Student: A tyrosine sits amid the mostly helical site on our target, a DUF2508 family protein from Pseudomonas.

The target is: MSRTERINRELAHNARLFAEADRLDVQAYELLNTDHVDDDRLALFSQAKQLANEKYLEARNDWLRIKQLMDRGD

The starting nanobody is: EVQLVESGGGLVQPGRSLTLSCAASGFTSSTDPTGWYRQAPGKQRELVAAIYRGRTHYIDSVRGRFTISRDNAKNSIYLQMNSLRPEDTALYYCARDPKDEEFGAYVQYWGQGTQVTVSS

Modelled complex:
């Protein structure tokens, strides 16, 4: 597998991580998209935001790793 | 370059009031979702109040006593806390969720927290 093919596979996986983070955020904010929000829904929102943020950090750290690979010419 | 700085905490007697402030800098949008969370010793951090798309939300235990507000001219978010109770004792955090335009997901930023202690 060429260096370009390896990098493109890494970038494709990374794009899926960011898409998952966005999906989790959208789902979290849908919990607040109504007039009547009780404590259970607020707790679900807070948990959903925590999961979304964890996925975002995973995706960003993966992106930084890939960027270093591209910069080094490996 | 983004920063959230909470202030206004302190030690107060039950029934008194405090106003928490959260100064924001480095953010490009004034409409980011925002909220106040609190963490009591030995407990998980919990959402207390939030602003999302012009709506405010509160947990039941603070509804009618606490008011979240935003002042875009001062880049600040506030939590007015009235009729404070010992169970409101916690480290209070401001959070803000701007959208990362490059990657399309929201990023949640936190301040360092400000301590509120309600005791006789």
């Amino acid at each position: 597998m060429s260096r370009t093919e390896r990098i493109n596979r890494e970038l494709a996986h990374n794009a899926r991580l960011f898409a998952e983070a966005d999906r989790l955020d959208v789902q979290a904010y849908e919990l607040l998209n109504t007039d009547h929000v009780d404590d259970d829904r607020l707790a679900l929102f807070s948990q959903a935001k925590q999961l979304a943020n964890e996925k975002y950090l995973e995706a960003r750290n993966d992106w930084l790793r890939i960027k270093q690979l591209m910069d080094r010419g490996d | 370059e983004v920063q959230l700085v909470e202030s206004g905490g302190g030690l107060v007697q039950p029934g008194r009031s405090l106003t928490l402030s959260c100064a924001a800098s480095g953010f490009t949008s004034s409409t980011d979702p925002t909220g106040w969370y609190r963490q009591a010793p030995g407990k998980q951090r919990e959402l207390v109040a939030a602003i999302y798309r012009g709506r405010t939300h509160y947990i039941d235990s603070v509804r009618g006593r606490f008011t979240i507000s935003r002042d875009n001219a001062k880049n600040s978010i506030y939590l007015q806390m009235n009729s404070l109770r010992p169970e409101d004792t916690a480290l209070y955090y401001c959070a803000r969720d701007p959208k990362d335009e490059e990657f399309g997901a929201y990023v949640q930023y936190w301040g360092q927290g400000t301590q509120v202690t309600v005791s006789s």

What meets that tyrosine?

Tutor: Target Y29 touches binder P33, Y52 and D97, from the loops CDR1, CDR2 and CDR3 respectively, numbering sequentially along each chain. Every structure and outcome here is computed, not measured.

Student: In which direction does the binder swap D100→E push binding?

Tutor: Sharply downward, in the prediction. D100 in CDR3 hydrogen-bonds to target Y56 and rests against it. Glutamate keeps the charge but yields no reliable pose, so its extra length may spoil the fit.

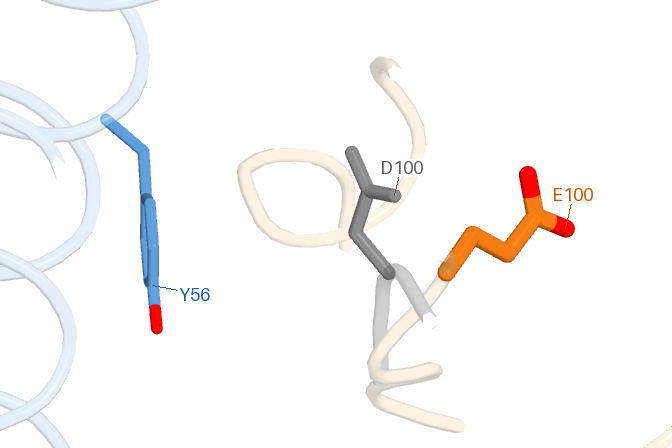
D100→E beside target Y56, with the old side chain gray, the new orange and target residues blue. Dashes in these pictures mark polar contacts in a single prediction; the description keeps to bonds found in a majority of the models.

Student: Is the binder worse after A105→F?

Tutor: Yes, it is predicted to bind worse. This CDR3 alanine touches target A21 and D22, and the ring adds F18, D25 and Y56. However, binder D97 loses its salt bridge to target K49, which may outweigh that packing.

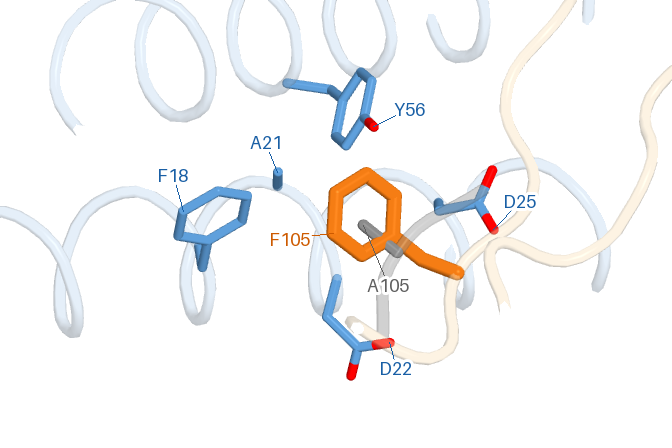
A105→F among target F18, A21, D22, D25 and Y56.

Student: What do D97→Y and G104→N mean for target engagement?

Tutor: Much weaker predicted engagement, with no dependable pose. Tyrosine removes the acid that bonds to target Y29 and K49, while asparagine may restrict CDR3 near target D22. Either could be responsible.

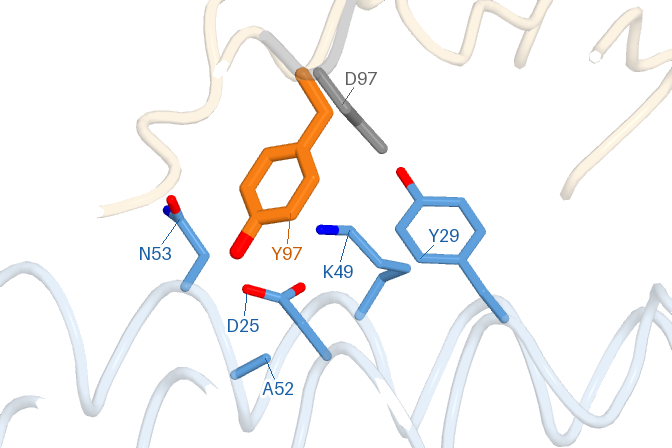
D97→Y laid onto the earlier pose, near target D25, Y29 and K49.

Student: Is Y52→I with D100→S an upgrade?

Tutor: No, a predicted downgrade. I52 keeps target Y29 and L32 and adds F45, but S100 lets go of target Y56, and binder R55 loses its salt bridge to target D35. The starting design remains the current lead.

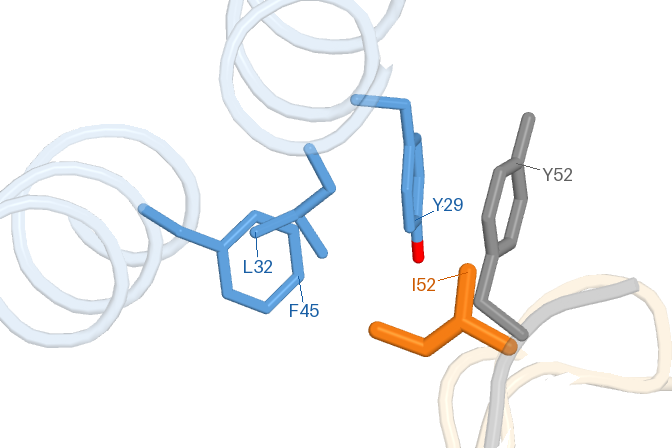
Y52→I with target Y29, L32 and F45.

Student: Which way do T34→S and H57→F move binding?

Tutor: Upward in the model, so both carry forward. Binder position 34 makes no lasting contact either way. F57 in CDR2 touches target L32 and V37 as histidine does, and plausibly suits those greasy side chains better, though this step cannot separate the swaps. Binder R55 trades its salt bridge for hydrogen bonds to the target backbone at L32 and T34.

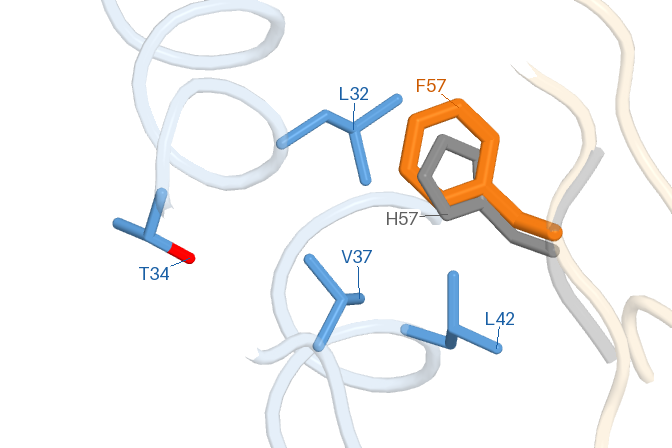
H57→F with target L32, T34, V37 and L42.

Student: Do Y52→F and D97→P leave a worse binder than the current lead?

Tutor: Yes, far worse by prediction, and no trustworthy pose emerges. Position 52 loses only a hydroxyl, whereas proline constrains the backbone and cannot replace aspartate's bonds to target Y29 and K49. That makes proline the likelier cause.

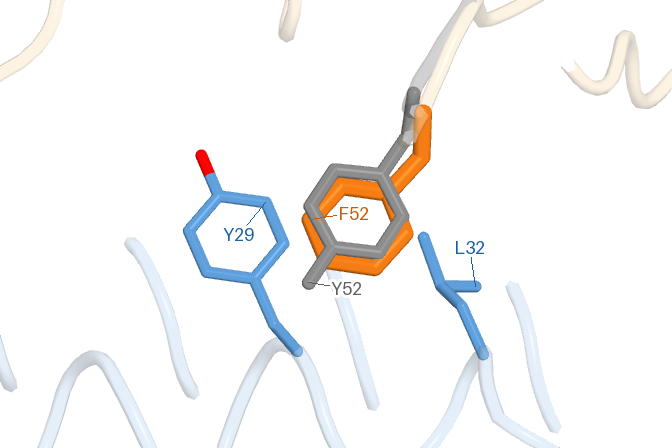
Y52→F laid onto the earlier pose, beside target Y29 and L32.

Student: What should we expect from Y58→H with G104→Y?

Tutor: Weaker engagement is expected. Position 58 in CDR2 only grazes the target either way. Y104 reaches target F18 and R60, but the binder shifts and its D100 loses the hydrogen bond to target Y56. Perhaps the ring fits only by displacing its loop.

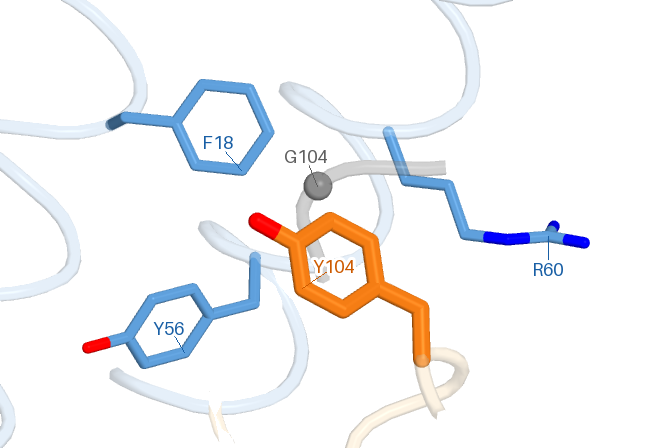
G104→Y near target F18, Y56 and R60, with the old binder laid onto the new pose.

Student: Does P33→R improve on the current lead?

Tutor: Yes, it's a predicted upgrade, and it is kept. Arginine preserves proline's packing against target Y29 and adds a salt bridge to target D25. That pairing likely explains the gain, even though binder D97 now lies near the same acid.

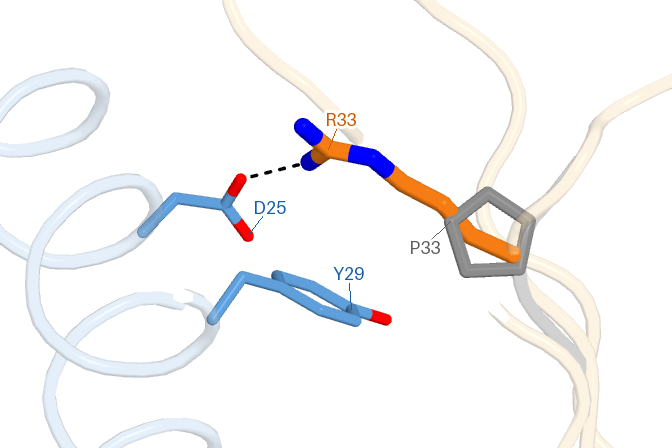
P33→R with target D25 and Y29.

Student: Where does Y58→M push binding?

Tutor: Nowhere much; predicted binding stays put. Both side chains merely brush target D39 and L42, so little seems at stake. The current lead keeps Y58.

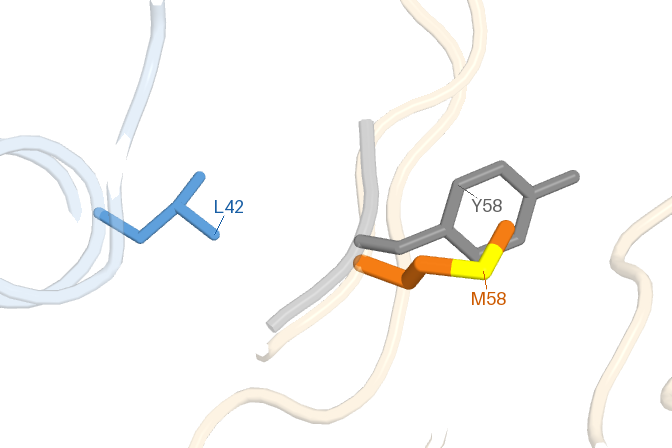
Y58→M beside target L42.

Student: Is binding worse after Y52→F and V107→I?

Tutor: No, it is modelled as about the same, and neither is adopted. F52 holds target Y29 but slips off L32, while I107 in CDR3 leans on target Y56 just as valine does.

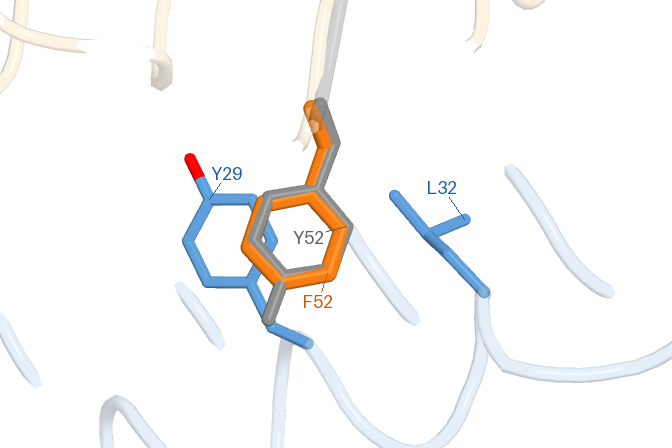
Y52→F with target Y29 and L32.

Student: What follows for engagement from F57→H with V107→I?

Tutor: It weakens in the prediction. H57 still touches target L32 and V37 and hydrogen-bonds to the L32 backbone, but binder R55 loses its own bond there. Since I107 appears harmless in the previous step, losing phenylalanine is the likelier cost.

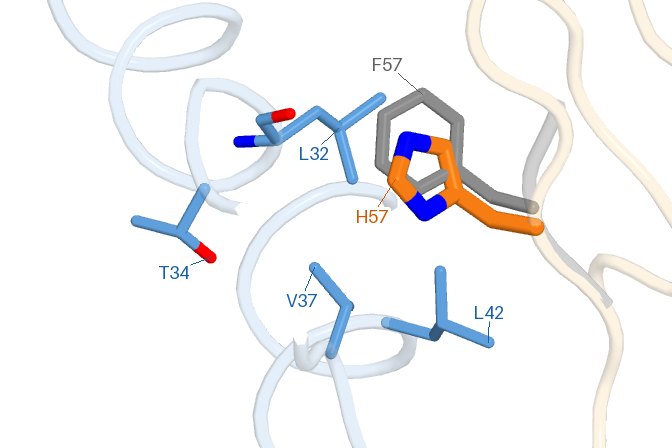
F57→H with target L32, T34, V37 and L42.

Student: Is Y52→F with K99→R an upgrade?

Tutor: Yes, a computed upgrade, and both join the current lead. F52 keeps target Y29 and L32. In CDR3, K99 has no steady partner, whereas R99 forms a salt bridge with target D22. That bridge probably supplies the gain, since earlier pairings with F52 bring none.

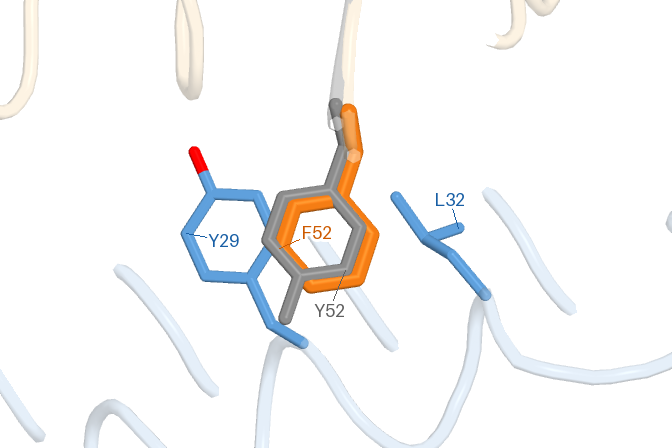
Y52→F beside target Y29 and L32.

Student: In which direction do R33→T and F52→H take binding?

Tutor: Steeply downward, the model predicts. T33 still touches target Y29 but cannot form a salt bridge with D25. H52 hydrogen-bonds to that acid instead, the pose moves, and binder R55 loses its backbone partners.

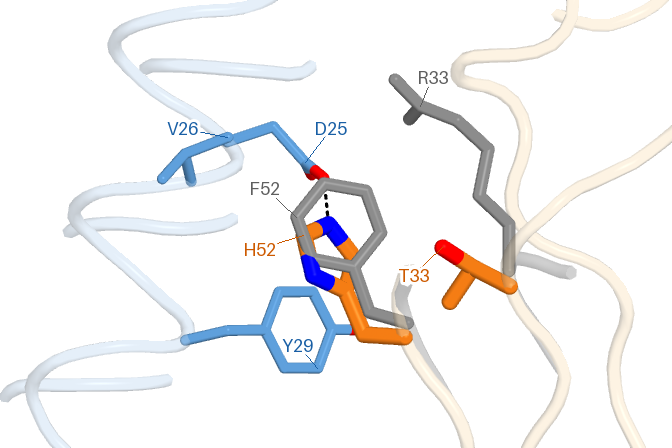
R33→T and F52→H near target D25, V26 and Y29, with the old binder laid onto the new pose.

Student: Is the binder worse with R33→G and F57→D?

Tutor: Yes, predicted binding is far worse. Glycine gives up target D25 and scarcely reaches Y29. D57 loses target L32 and puts a charge against nonpolar V37. Both swaps plausibly hurt.

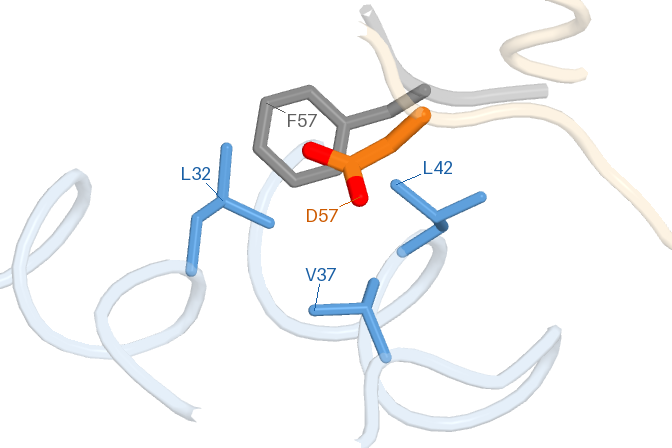
F57→D with target L32, V37 and L42.

Student: Predict the consequence of I59→R with A105→K.

Tutor: Much weaker engagement is expected. In CDR2, R59 turns isoleucine's contact with target D39 into a salt bridge, but position 105 leaves target D22 and Y56 for F18 and W63. The binder shifts, pulling its R33 off target Y29, and the new bridge apparently cannot compensate.

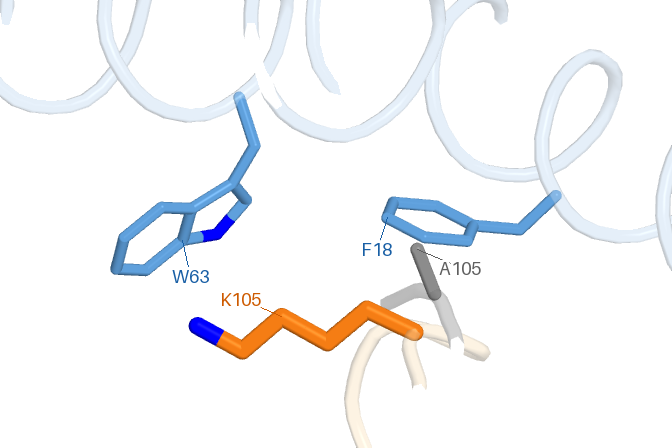
A105→K near target F18 and W63, with the old binder laid onto the new pose.

Student: Are R55→Y and G104→K an upgrade?

Tutor: No, a large predicted downgrade, without a credible pose. The swaps remove the CDR2 arginine that bonds to the target backbone at L32 and T34, along with a flexible glycine. Their shares of the damage are unknown.

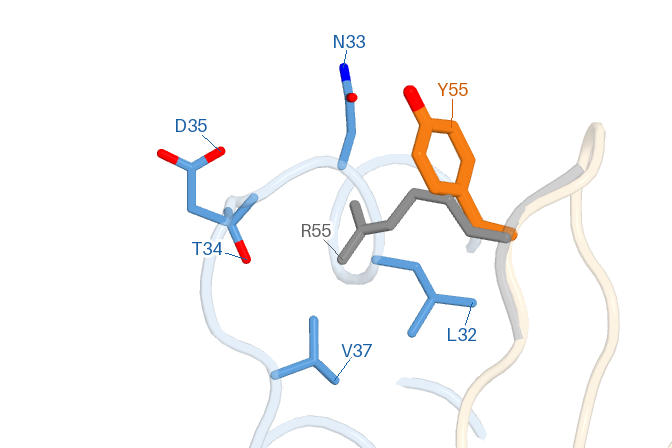
R55→Y laid onto the earlier pose, near target L32, T34 and D35.

Student: Which way do F52→L and R53→H send binding?

Tutor: Downward, by prediction. L52 keeps target Y29 but exchanges L32 for F45, which binder L47 releases. H53 touches target Y29, whereas the arginine has no steady contact. The rearranged packing may simply fit less well.

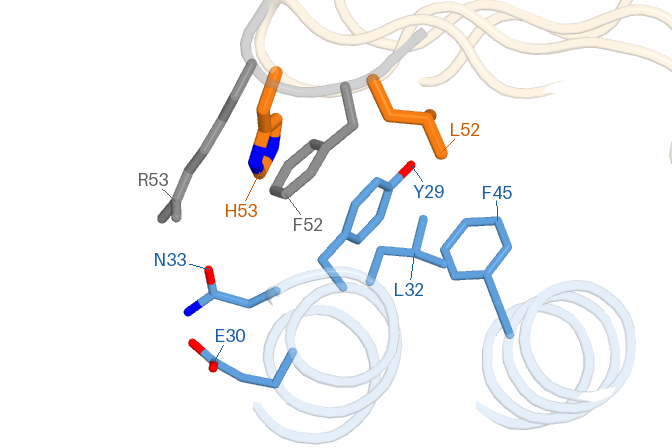
F52→L and R53→H with target Y29, L32 and F45.

Student: Do F103→W and Y106→N make a worse binder?

Tutor: Yes, far worse in the model. In CDR3, F103 nestles against target F18, R60 and W63, and Y106 against target D25. Their replacements hardly touch the target and the pose shifts, suggesting that one or both original rings help seat the loop.

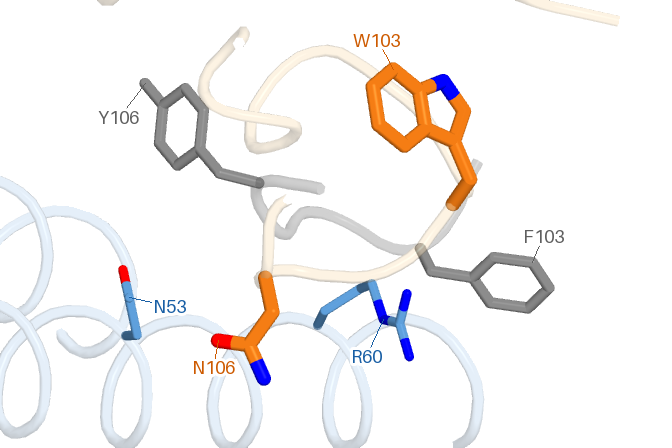
F103→W and Y106→N near target N53 and R60, with the old binder laid onto the new pose.

Student: Which design comes out best overall?

Tutor: The one carrying P33→R, T34→S, Y52→F, H57→F and K99→R. It is predicted to bind far better than the start, with a confidently modelled interface.

Its sequence is: EVQLVESGGGLVQPGRSLTLSCAASGFTSSTDRSGWYRQAPGKQRELVAAIFRGRTFYIDSVRGRFTISRDNAKNSIYLQMNSLRPEDTALYYCARDPRDEEFGAYVQYWGQGTQVTVSS

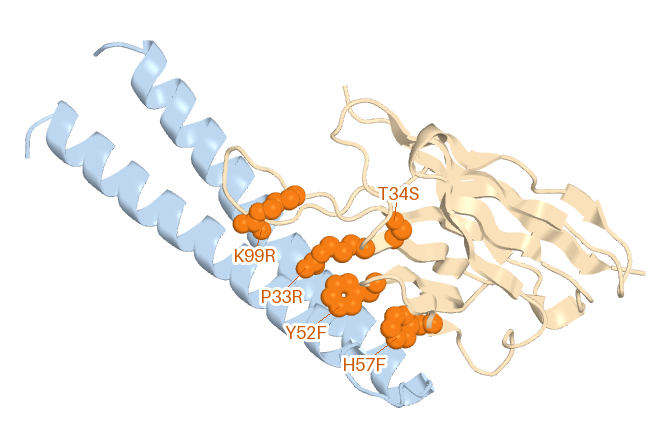
The whole final complex, with the target pale blue, the binder pale orange and side chains that differ from the start as orange spheres.

Student: So what does this target want from a binder?

Tutor: The predictions favor arginines at binder positions 33 and 99, facing target D25 and D22. They favor phenylalanine or tyrosine at 52 against target Y29 and L32, and phenylalanine at 57 against target L32 and V37.

They also favor keeping the short acid D100 for target Y56 and a small alanine at 105. On the less certain evidence of paired swaps, they support D97 for target Y29 and K49, R55 for the target backbone, F103 for target F18, R60 and W63, Y106 for target D25, and glycine at 104.

They disfavor bulk at 104 and 105 and, probably, an acid at 57. Extra contacts tend to pay in these predictions only when the rest of the interface stays seated.